# Minibinder design against Stage 0 sporulation protein A homolog

The target was Stage 0 sporulation protein A homolog.

Target sequence: MFKIMIVEDDPKIKEIILENIKKWGFDGLCIYDFNEVLNVFVRYEPHLILMDINLPHFDGFYWCTKIREISKVPILFISSRNTNMDIIMAINIGGDDFIQKPFSLDVLIAKINALLRRTYSYTNIEPAVIEYNDVILNLKNSTLIYNKKTIELSKNEFKILNILMNNSGSVVSRNTIMRKLWEDENFIDDNTLTVNINRLRKKLSAIGLDNFIKTKKGQGYIII

Starting binder: SEEYAKDLLRQFEEYYQKYKGTDFLDVILERLTQPEFIYVYRELYKKTGDEKLLKQAKKIESQ

Predicted complex (target, then binder):
């Protein structure tokens, strides 16, 4: 069971986060004394830290640097503002990802799972979602969430999108897609692949994701 | 741009005043090395006389 340490001074936000991560099967611990962040980290040994930037006394960037002296634990920053200085501090001080208030709880869970998967790929708990540019693919029920809209995917549409999202930024050839589907005993031919890509593009466009999947002529498909 | 660098100076001065005398400020100075910070560090050095700021500005300039 993954352990999430929550460093947030707003009691309403703290409670909502704690309840939500427990629903998704995580353990959670909230900080109540913001002078004790490092001590609680050492005792609790969390797998991930949710770190608000705006905290009493020392900010979240300060605590990130203290934790980095002793650990590479993933840190997800939570921010209510994005000044130019906040952005530069986030890039240079070395948080692993960033989420802005107000946030969707679904997006929060997706970002937690992405960081845990990237950090602890050998821990045997399958991630429930894949996230890329706020597009969330739910691996348990084959649905796609974007901008508070949910669409259901067919078996082939889901598998194709899963392959492409796992290779975001890289071209995936048509033969690679068909081979990966064949490994799951879901054989499709070239024409069936084209039909499923076109259906997937229509579904993505319907929720505001025009040109999410791009064709590279003679090479395959890419998500950028 | 000149406006971006002036905005950074204003915001960084708040960090400087809050964290001066701490090892956290030393970390910030070491890591904030973008060219705009040459201006930020030199302007704040003029106000404070803090030699750490001038040293860091010169280090960035020599890169």
């Amino acid at each position: 069971m993954f352990k999430i340490m929550i460093v947030e001074d707003d009691p309403k936000i703290k409670e909502i986060i704690l309840e939500n991560i427990k629903k998704w099967g995580f353990d959670g611990l909230c900080i109540y004394d913001f002078n004790e962040v490092l001590n609680v980290f050492v005792r609790y040994e969390p797998h991930l830290i949710l770190m608000d930037i705006n905290l009493p006394h020392f900010d979240g960037f300060y605590w990130c640097t203290k934790i980095r002296e002793i650990s590479k634990v993933p840190i997800l920053f939570i921010s209510s503002r994005n000044t130019n200085m906040d952005i530069i501090m986030a890039i240079n001080i070395g948080g692993d990802d960033f989420i802005q208030k107000p946030f969707s709880l679904d997006v929060l869970i997706a970002k937690i799972n992405a960081l845990l998967r990237r950090t602890y790929s050998y821990t045997n708990i399958e991630p429930a979602v894949i996230e890329y540019n706020d597009v969330i693919l739910n691996l348990k029920n084959s649905t796609l969430i974007y901008n508070k809209k949910t669409i259901e995917l067919s078996k082939n549409e889901f598998k194709i999108l899963n392959i492409l999202m796992n290779n975001s930024g890289s071209v995936v050839s048509r033969n690679t897609i068909m081979r990966k589907l064949w490994e799951d005993e879901n054989f499709i031919d070239d024409n069936t692949l084209t039909v499923n890509i076109n259906r997937l593009r229509k579904k993505l466009s319907a929720i505001g994701l025009d040109n999410f999947i791009k064709t590279k002529k003679g090479q395959g498909y890419i998500i950028i | 741009s000149e406006e971006y660098a002036k905005d950074l100076l204003r915001q960084f001065e708040e960090y400087y005043q809050k964290y001066k005398g701490t090892d956290f400020l030393d970390v910030i100075l070491e890591r904030l090395t973008q060219p705009e910070f040459i201006y930020v560090y030199r302007e704040l050095y003029k106000k404070t006389g803090d030699e750490k700021l001038l040293k860091q500005a010169k280090k960035i300039e020599s890169q």

Every structure and every effect on binding described here was computed, not measured.

## The Asn84 contact and the target's aromatic patch

In round 1, D7E/F24Q/E30S was predicted to leave binding about unchanged, so the starting design remained the current lead. Phe24, on binder helix 2, had rested against a patch formed by target Phe61, Tyr62 and Thr65. Glutamine gave up the aromatic contacts but hydrogen-bonded to the threonine, which may have compensated. On binder helix 1, Glu7 lost the hydrogen bond that aspartate had made to target Asn84. Binder position 30 had no lasting contact before or after.

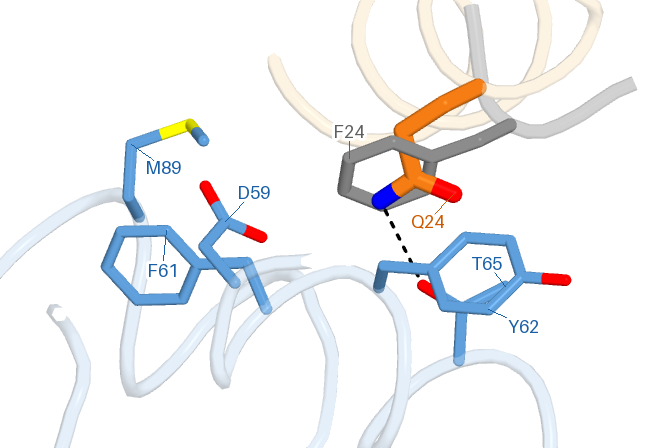
F24Q, with the old side chain in gray, the new one in orange, and target Asp59, Phe61, Tyr62, Thr65 and Met89 in blue. Here and below, any dashes link polar atoms that lie close in one sampled model; only those that persist from model to model count as bonds in the text.

Round 2 tried D7E/R42E/K55E, which was predicted to impair binding and was dropped. The hydrogen bond from binder position 7 to target Asn84 disappeared again. Positions 42 and 55, on binder helices 3 and 4, did not engage the target in either form. Reversing their charges made the binder more negative, which may have mattered, but the contacts did not explain the difference from round 1.

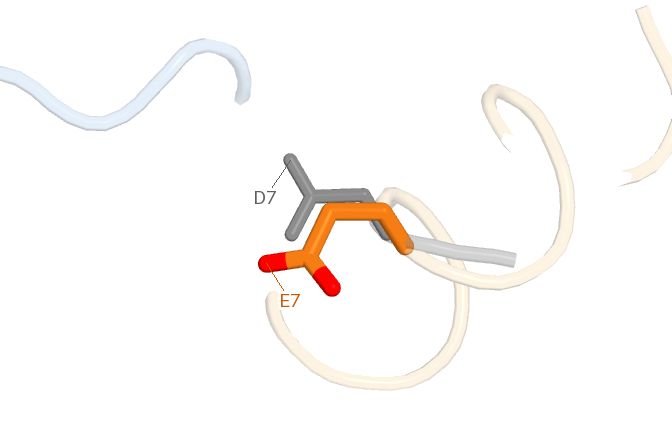
D7E, with the old binder laid onto the new pose and no target residue near enough to draw.

D7S/L8N/F24I, in round 3, was predicted to impair binding and was not kept. Binder Ser7 made no hydrogen bond to target Asn84. Binder Leu8 had lain against target Asn84 and Ile88, whereas asparagine met Met85 instead. Binder Ile24 reached only Tyr62 of the target's aromatic patch. Reduced nonpolar contact on both helices was a plausible cause, though no single mutation could be blamed.

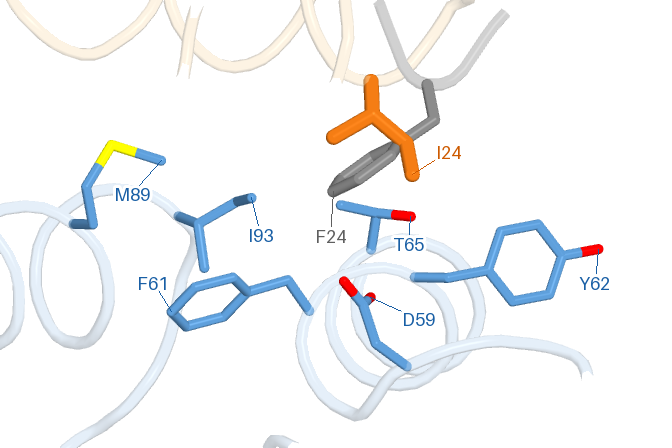
F24I beside target Asp59, Phe61, Tyr62, Thr65, Met89 and Ile93.

## Binder helix 2 and its neighbors

Round 4 introduced L8V/Y19F/L32I, a combination predicted to impair binding, and the current lead stood. The shorter binder Val8 retained only target Ile88. Binder Tyr19 had touched target Phe58 and hydrogen-bonded to the Asp59 backbone, and phenylalanine, lacking the hydroxyl, did neither. In the binder loop after helix 2, Leu32 had covered target Ile88, Met89 and Asn92, while beta-branched isoleucine kept only Asn92. Any of these losses could have contributed.

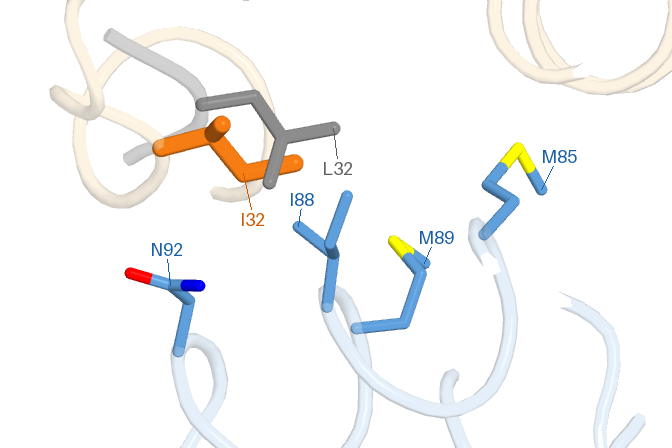
L32I with target Met85, Ile88, Met89 and Asn92.

The single mutation of round 5, D23Q, was predicted to impair binding and was set aside. Asp23, on binder helix 2, had formed a salt bridge with target Lys66 while sitting near the like-charged Glu69. Neutral glutamine engaged neither. The attraction may have outweighed the repulsion in this pose, although polar contacts along binder helix 1 also rearranged.

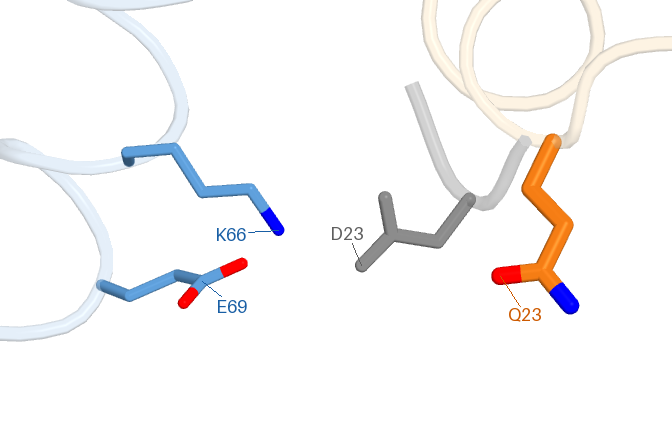
D23Q near target Lys66 and Glu69.

For I28L in round 6, the prediction was essentially no change in binding, and isoleucine stayed. On binder helix 2, leucine preserved the contact with target Met89 and added Ile93. Elsewhere, binder Leu8 picked up target Met85, and binder Arg31 slipped off target Asn92. Either aliphatic side chain seemed to suit this nonpolar surface.

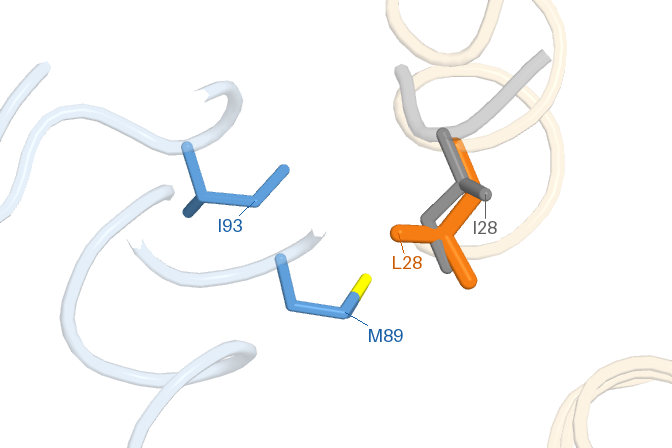
I28L with target Met89 and Ile93.

Round 7 tried F24Y, which was predicted to improve binding and became the current lead. Binder Tyr24 kept target Phe61 and Tyr62, let go of Thr65, and reached Phe58 and Asp59. It also hydrogen-bonded to target Asp59 and the Tyr62 backbone. Adding polar anchoring to an aromatic ring probably explained the gain, which came despite losses elsewhere, including the salt bridge between binder Asp23 and target Lys66.

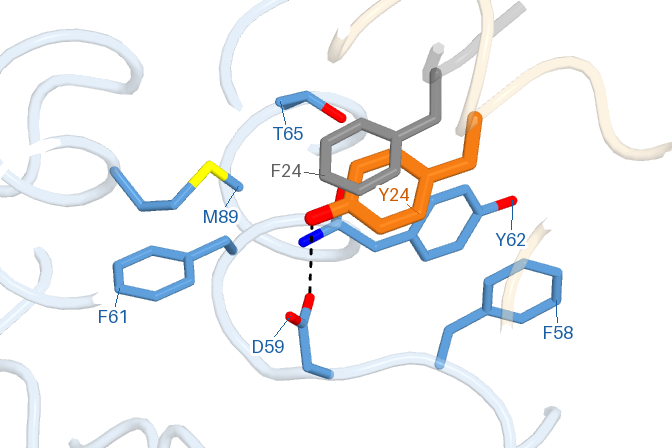
F24Y among target Phe58, Asp59, Phe61, Tyr62, Thr65 and Met89.

## The target surface from Arg81 to Ile93

In round 8, K18H/R31Y/L32Y was predicted to impair binding severely and was discarded. In the current lead, binder Lys18 only grazed target His57, binder Arg31 leaned on target Ile93, and binder Leu32 sat among target Met85, Met89 and Asn92. The variant could not be placed reliably on the target, so its contacts were unknown. Neighboring tyrosine rings may have been too bulky for this helical face.

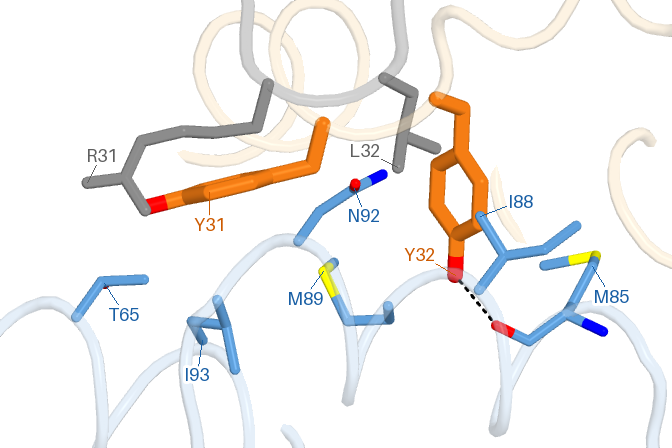
L32Y and R31Y with target Thr65, Met85, Ile88, Met89, Asn92 and Ile93.

E14K followed in round 9, with little predicted effect on binding, and was not adopted. Neither glutamate nor lysine held a stable target contact from this site on binder helix 1, which fitted the tolerance of a charge reversal. Binder Lys18 regained a hydrogen bond to the backbone of target His57, to no evident benefit.

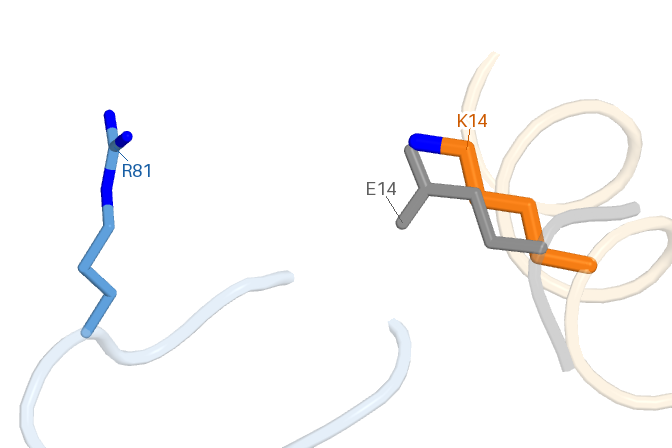
E14K near target Arg81.

Round 10 made R31K, and predicted binding stayed about level, so the current lead kept arginine. Both side chains lay against target Ile93 from binder helix 2. Each carries a positive charge on a long hydrocarbon stem, and the stem was probably what suited the isoleucine.

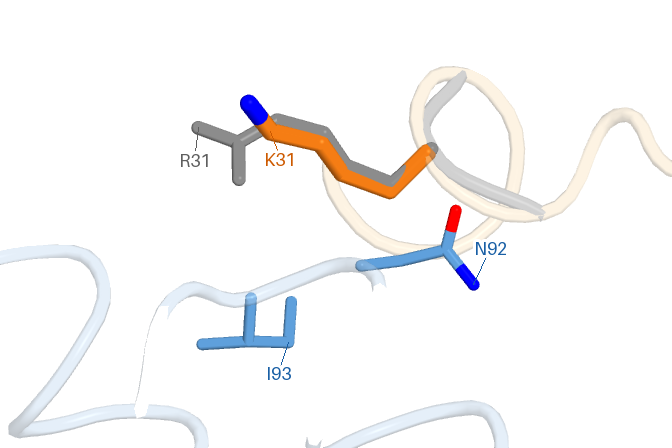
R31K beside target Asn92 and Ile93.

T22S/R31V/F37K, in round 11, was predicted to impair binding greatly and went no further. The binder's loop residue Thr22 had made no persistent contact, but its Arg31 had met target Ile93, and its Phe37, on helix 3, had covered target Met85 and Ile88. No trustworthy arrangement of the new complex emerged. Putting a charge where a ring had shielded nonpolar residues was a likely cost, though the shortening at position 31 could also have mattered.

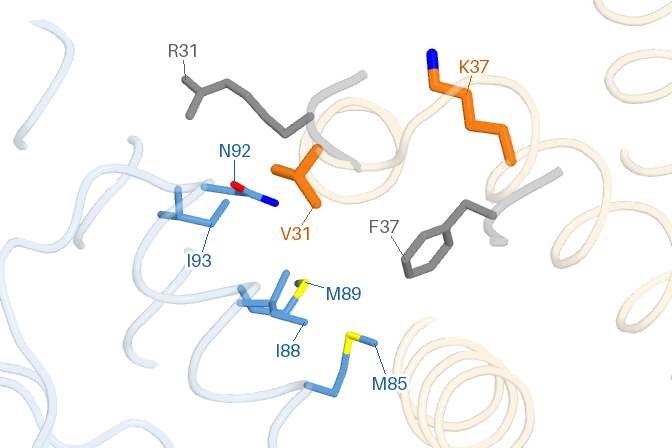
R31V and F37K with target Met85, Ile88, Met89, Asn92 and Ile93.

Round 12 combined Y4F/R31W/L32D, which was predicted to impair binding sharply and was rejected. Binder Tyr4 had touched target Asn84, while binder Arg31 and Leu32 had together covered target Met85, Met89, Asn92 and Ile93. The new pose was too uncertain to read. Aspartate would be costly to bury against methionines, but this was not tested alone, and as in rounds 8 and 11, binder position 31 had also lost its long, basic side chain.

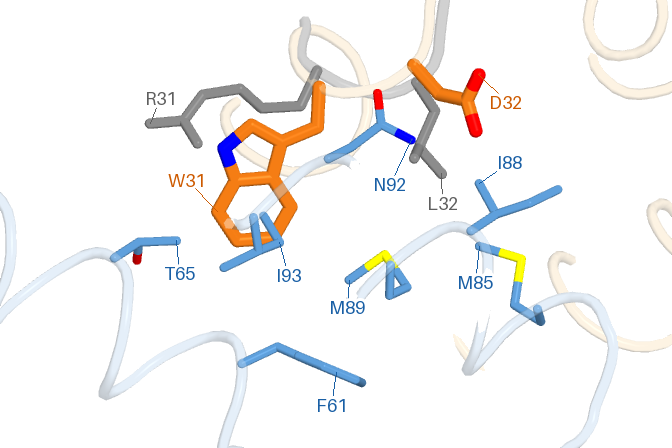
R31W and L32D, with the variant laid onto the earlier design's pose, beside target Phe61, Thr65, Met85, Ile88, Met89, Asn92 and Ile93.

On its own in round 13, L8N was predicted to impair binding, and leucine was retained. Binder Leu8 had nestled against target Asn84 and Ile88. Asparagine hydrogen-bonded to the former but left the latter, and binder Asp7 lost its own bond to target Asn84. In effect, one hydrogen bond replaced another, apparently leaving nothing to offset the lost nonpolar contact.

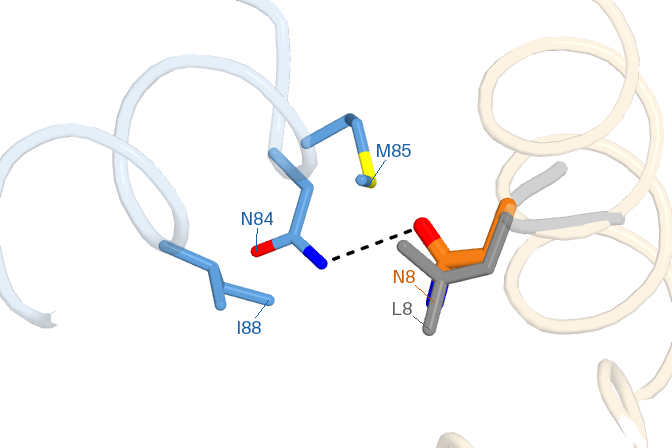
L8N with target Asn84, Met85 and Ile88.

## The aromatic patch and its charged rim

Round 14 brought Y24M/I28V/R31K, which was predicted to improve binding and became the current lead. Binder Met24 surrendered the tyrosine's hydrogen bonds and its reach to target Phe58 and Asp59, settling on Phe61, Tyr62 and Thr65. Binder Val28 still met target Met89, and binder Lys31 touched target Asn92 as well as Ile93.

Along helix 1, salt bridges formed from binder Glu14 to target Arg81 and from binder Lys18 to target Asp59, while some contacts with target Asn84 and Phe58 lapsed. Slimmer side chains may have let the binder seat differently, but the gain could not be assigned to one mutation.

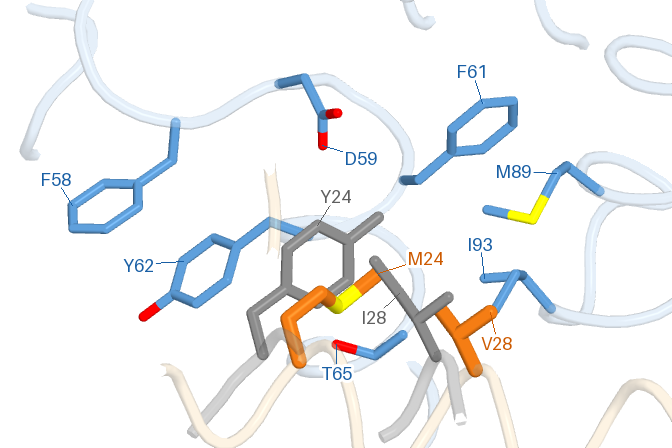
Y24M and I28V among target Phe58, Asp59, Phe61, Tyr62, Thr65, Met89 and Ile93.

In round 15, L9V/D23E/Q34H was predicted to improve binding, and all three mutations were carried forward. Position 9, on binder helix 1, had no stable target contact as leucine or valine. Binder Glu23 just brushed target Lys66, where the shorter aspartate had by then held no contact. In the binder's loop, His34 lost the hydrogen bond that glutamine had made to target Asn92. These changes did not account well for the improvement.

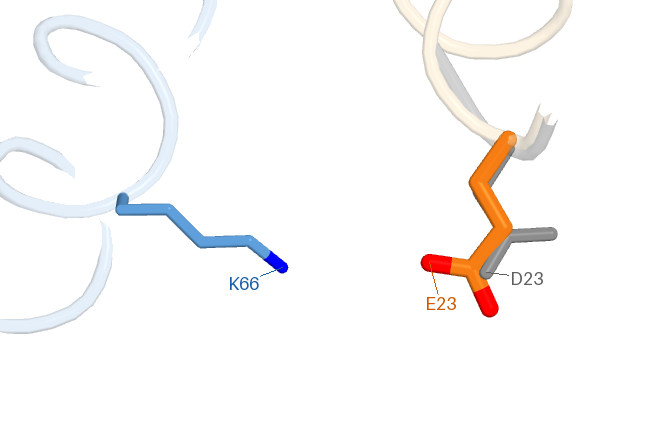
D23E near target Lys66.

## The whole interface

The round 15 design was the best overall and was predicted to bind far better than the starting binder, from which it differed by L9V/D23E/F24M/I28V/R31K/Q34H.

Final binder: SEEYAKDLVRQFEEYYQKYKGTEMLDVVLEKLTHPEFIYVYRELYKKTGDEKLLKQAKKIESQ

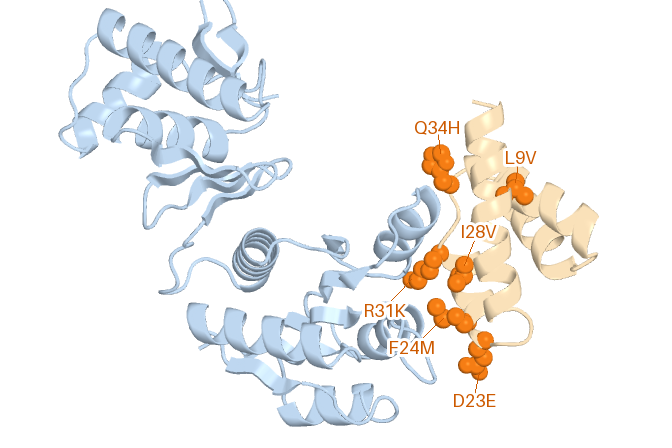
The whole final complex, with the target in pale blue, the binder in pale orange, and side chains that differ from the start as orange spheres.

The predictions favored nonpolar cover for the target helix bearing Met85, Ile88, Met89 and Ile93. Binder Leu8, Phe12, Tyr15, Leu32 and Phe37 gathered around target Met85, joined by binder Gln11, which hydrogen-bonded to its backbone. The case for a hydrophobic residue was most direct at binder position 8, whereas the evidence for Leu32 and Phe37 came from combined mutations. Binder position 28 accepted isoleucine, leucine or valine against target Met89, and position 31 accepted arginine or lysine against target Ile93.

At the target's Phe61 and Tyr62, the favored designs carried tyrosine or methionine at binder position 24, with only tyrosine's benefit shown in isolation. Polar contacts surrounded this core in the final model: binder Glu14 paired with target Arg81, binder Tyr15 with target Asp86, and binder Lys18 and Tyr19 with target Asp59. The first two also appeared in poorer variants, so they did not guarantee a gain. An acidic residue seemed preferable at binder position 23, near target Lys66.

The predictions argued against asparagine at binder position 8 and glutamine at 23. More tentatively, since the mutations came in groups, they disfavored acidic residues at binder positions 42 and 55. The largest predicted losses, and the combinations most worth avoiding, paired an aromatic or short side chain at binder position 31 with a bulky or charged replacement for Leu32, or with a charged replacement for Phe37.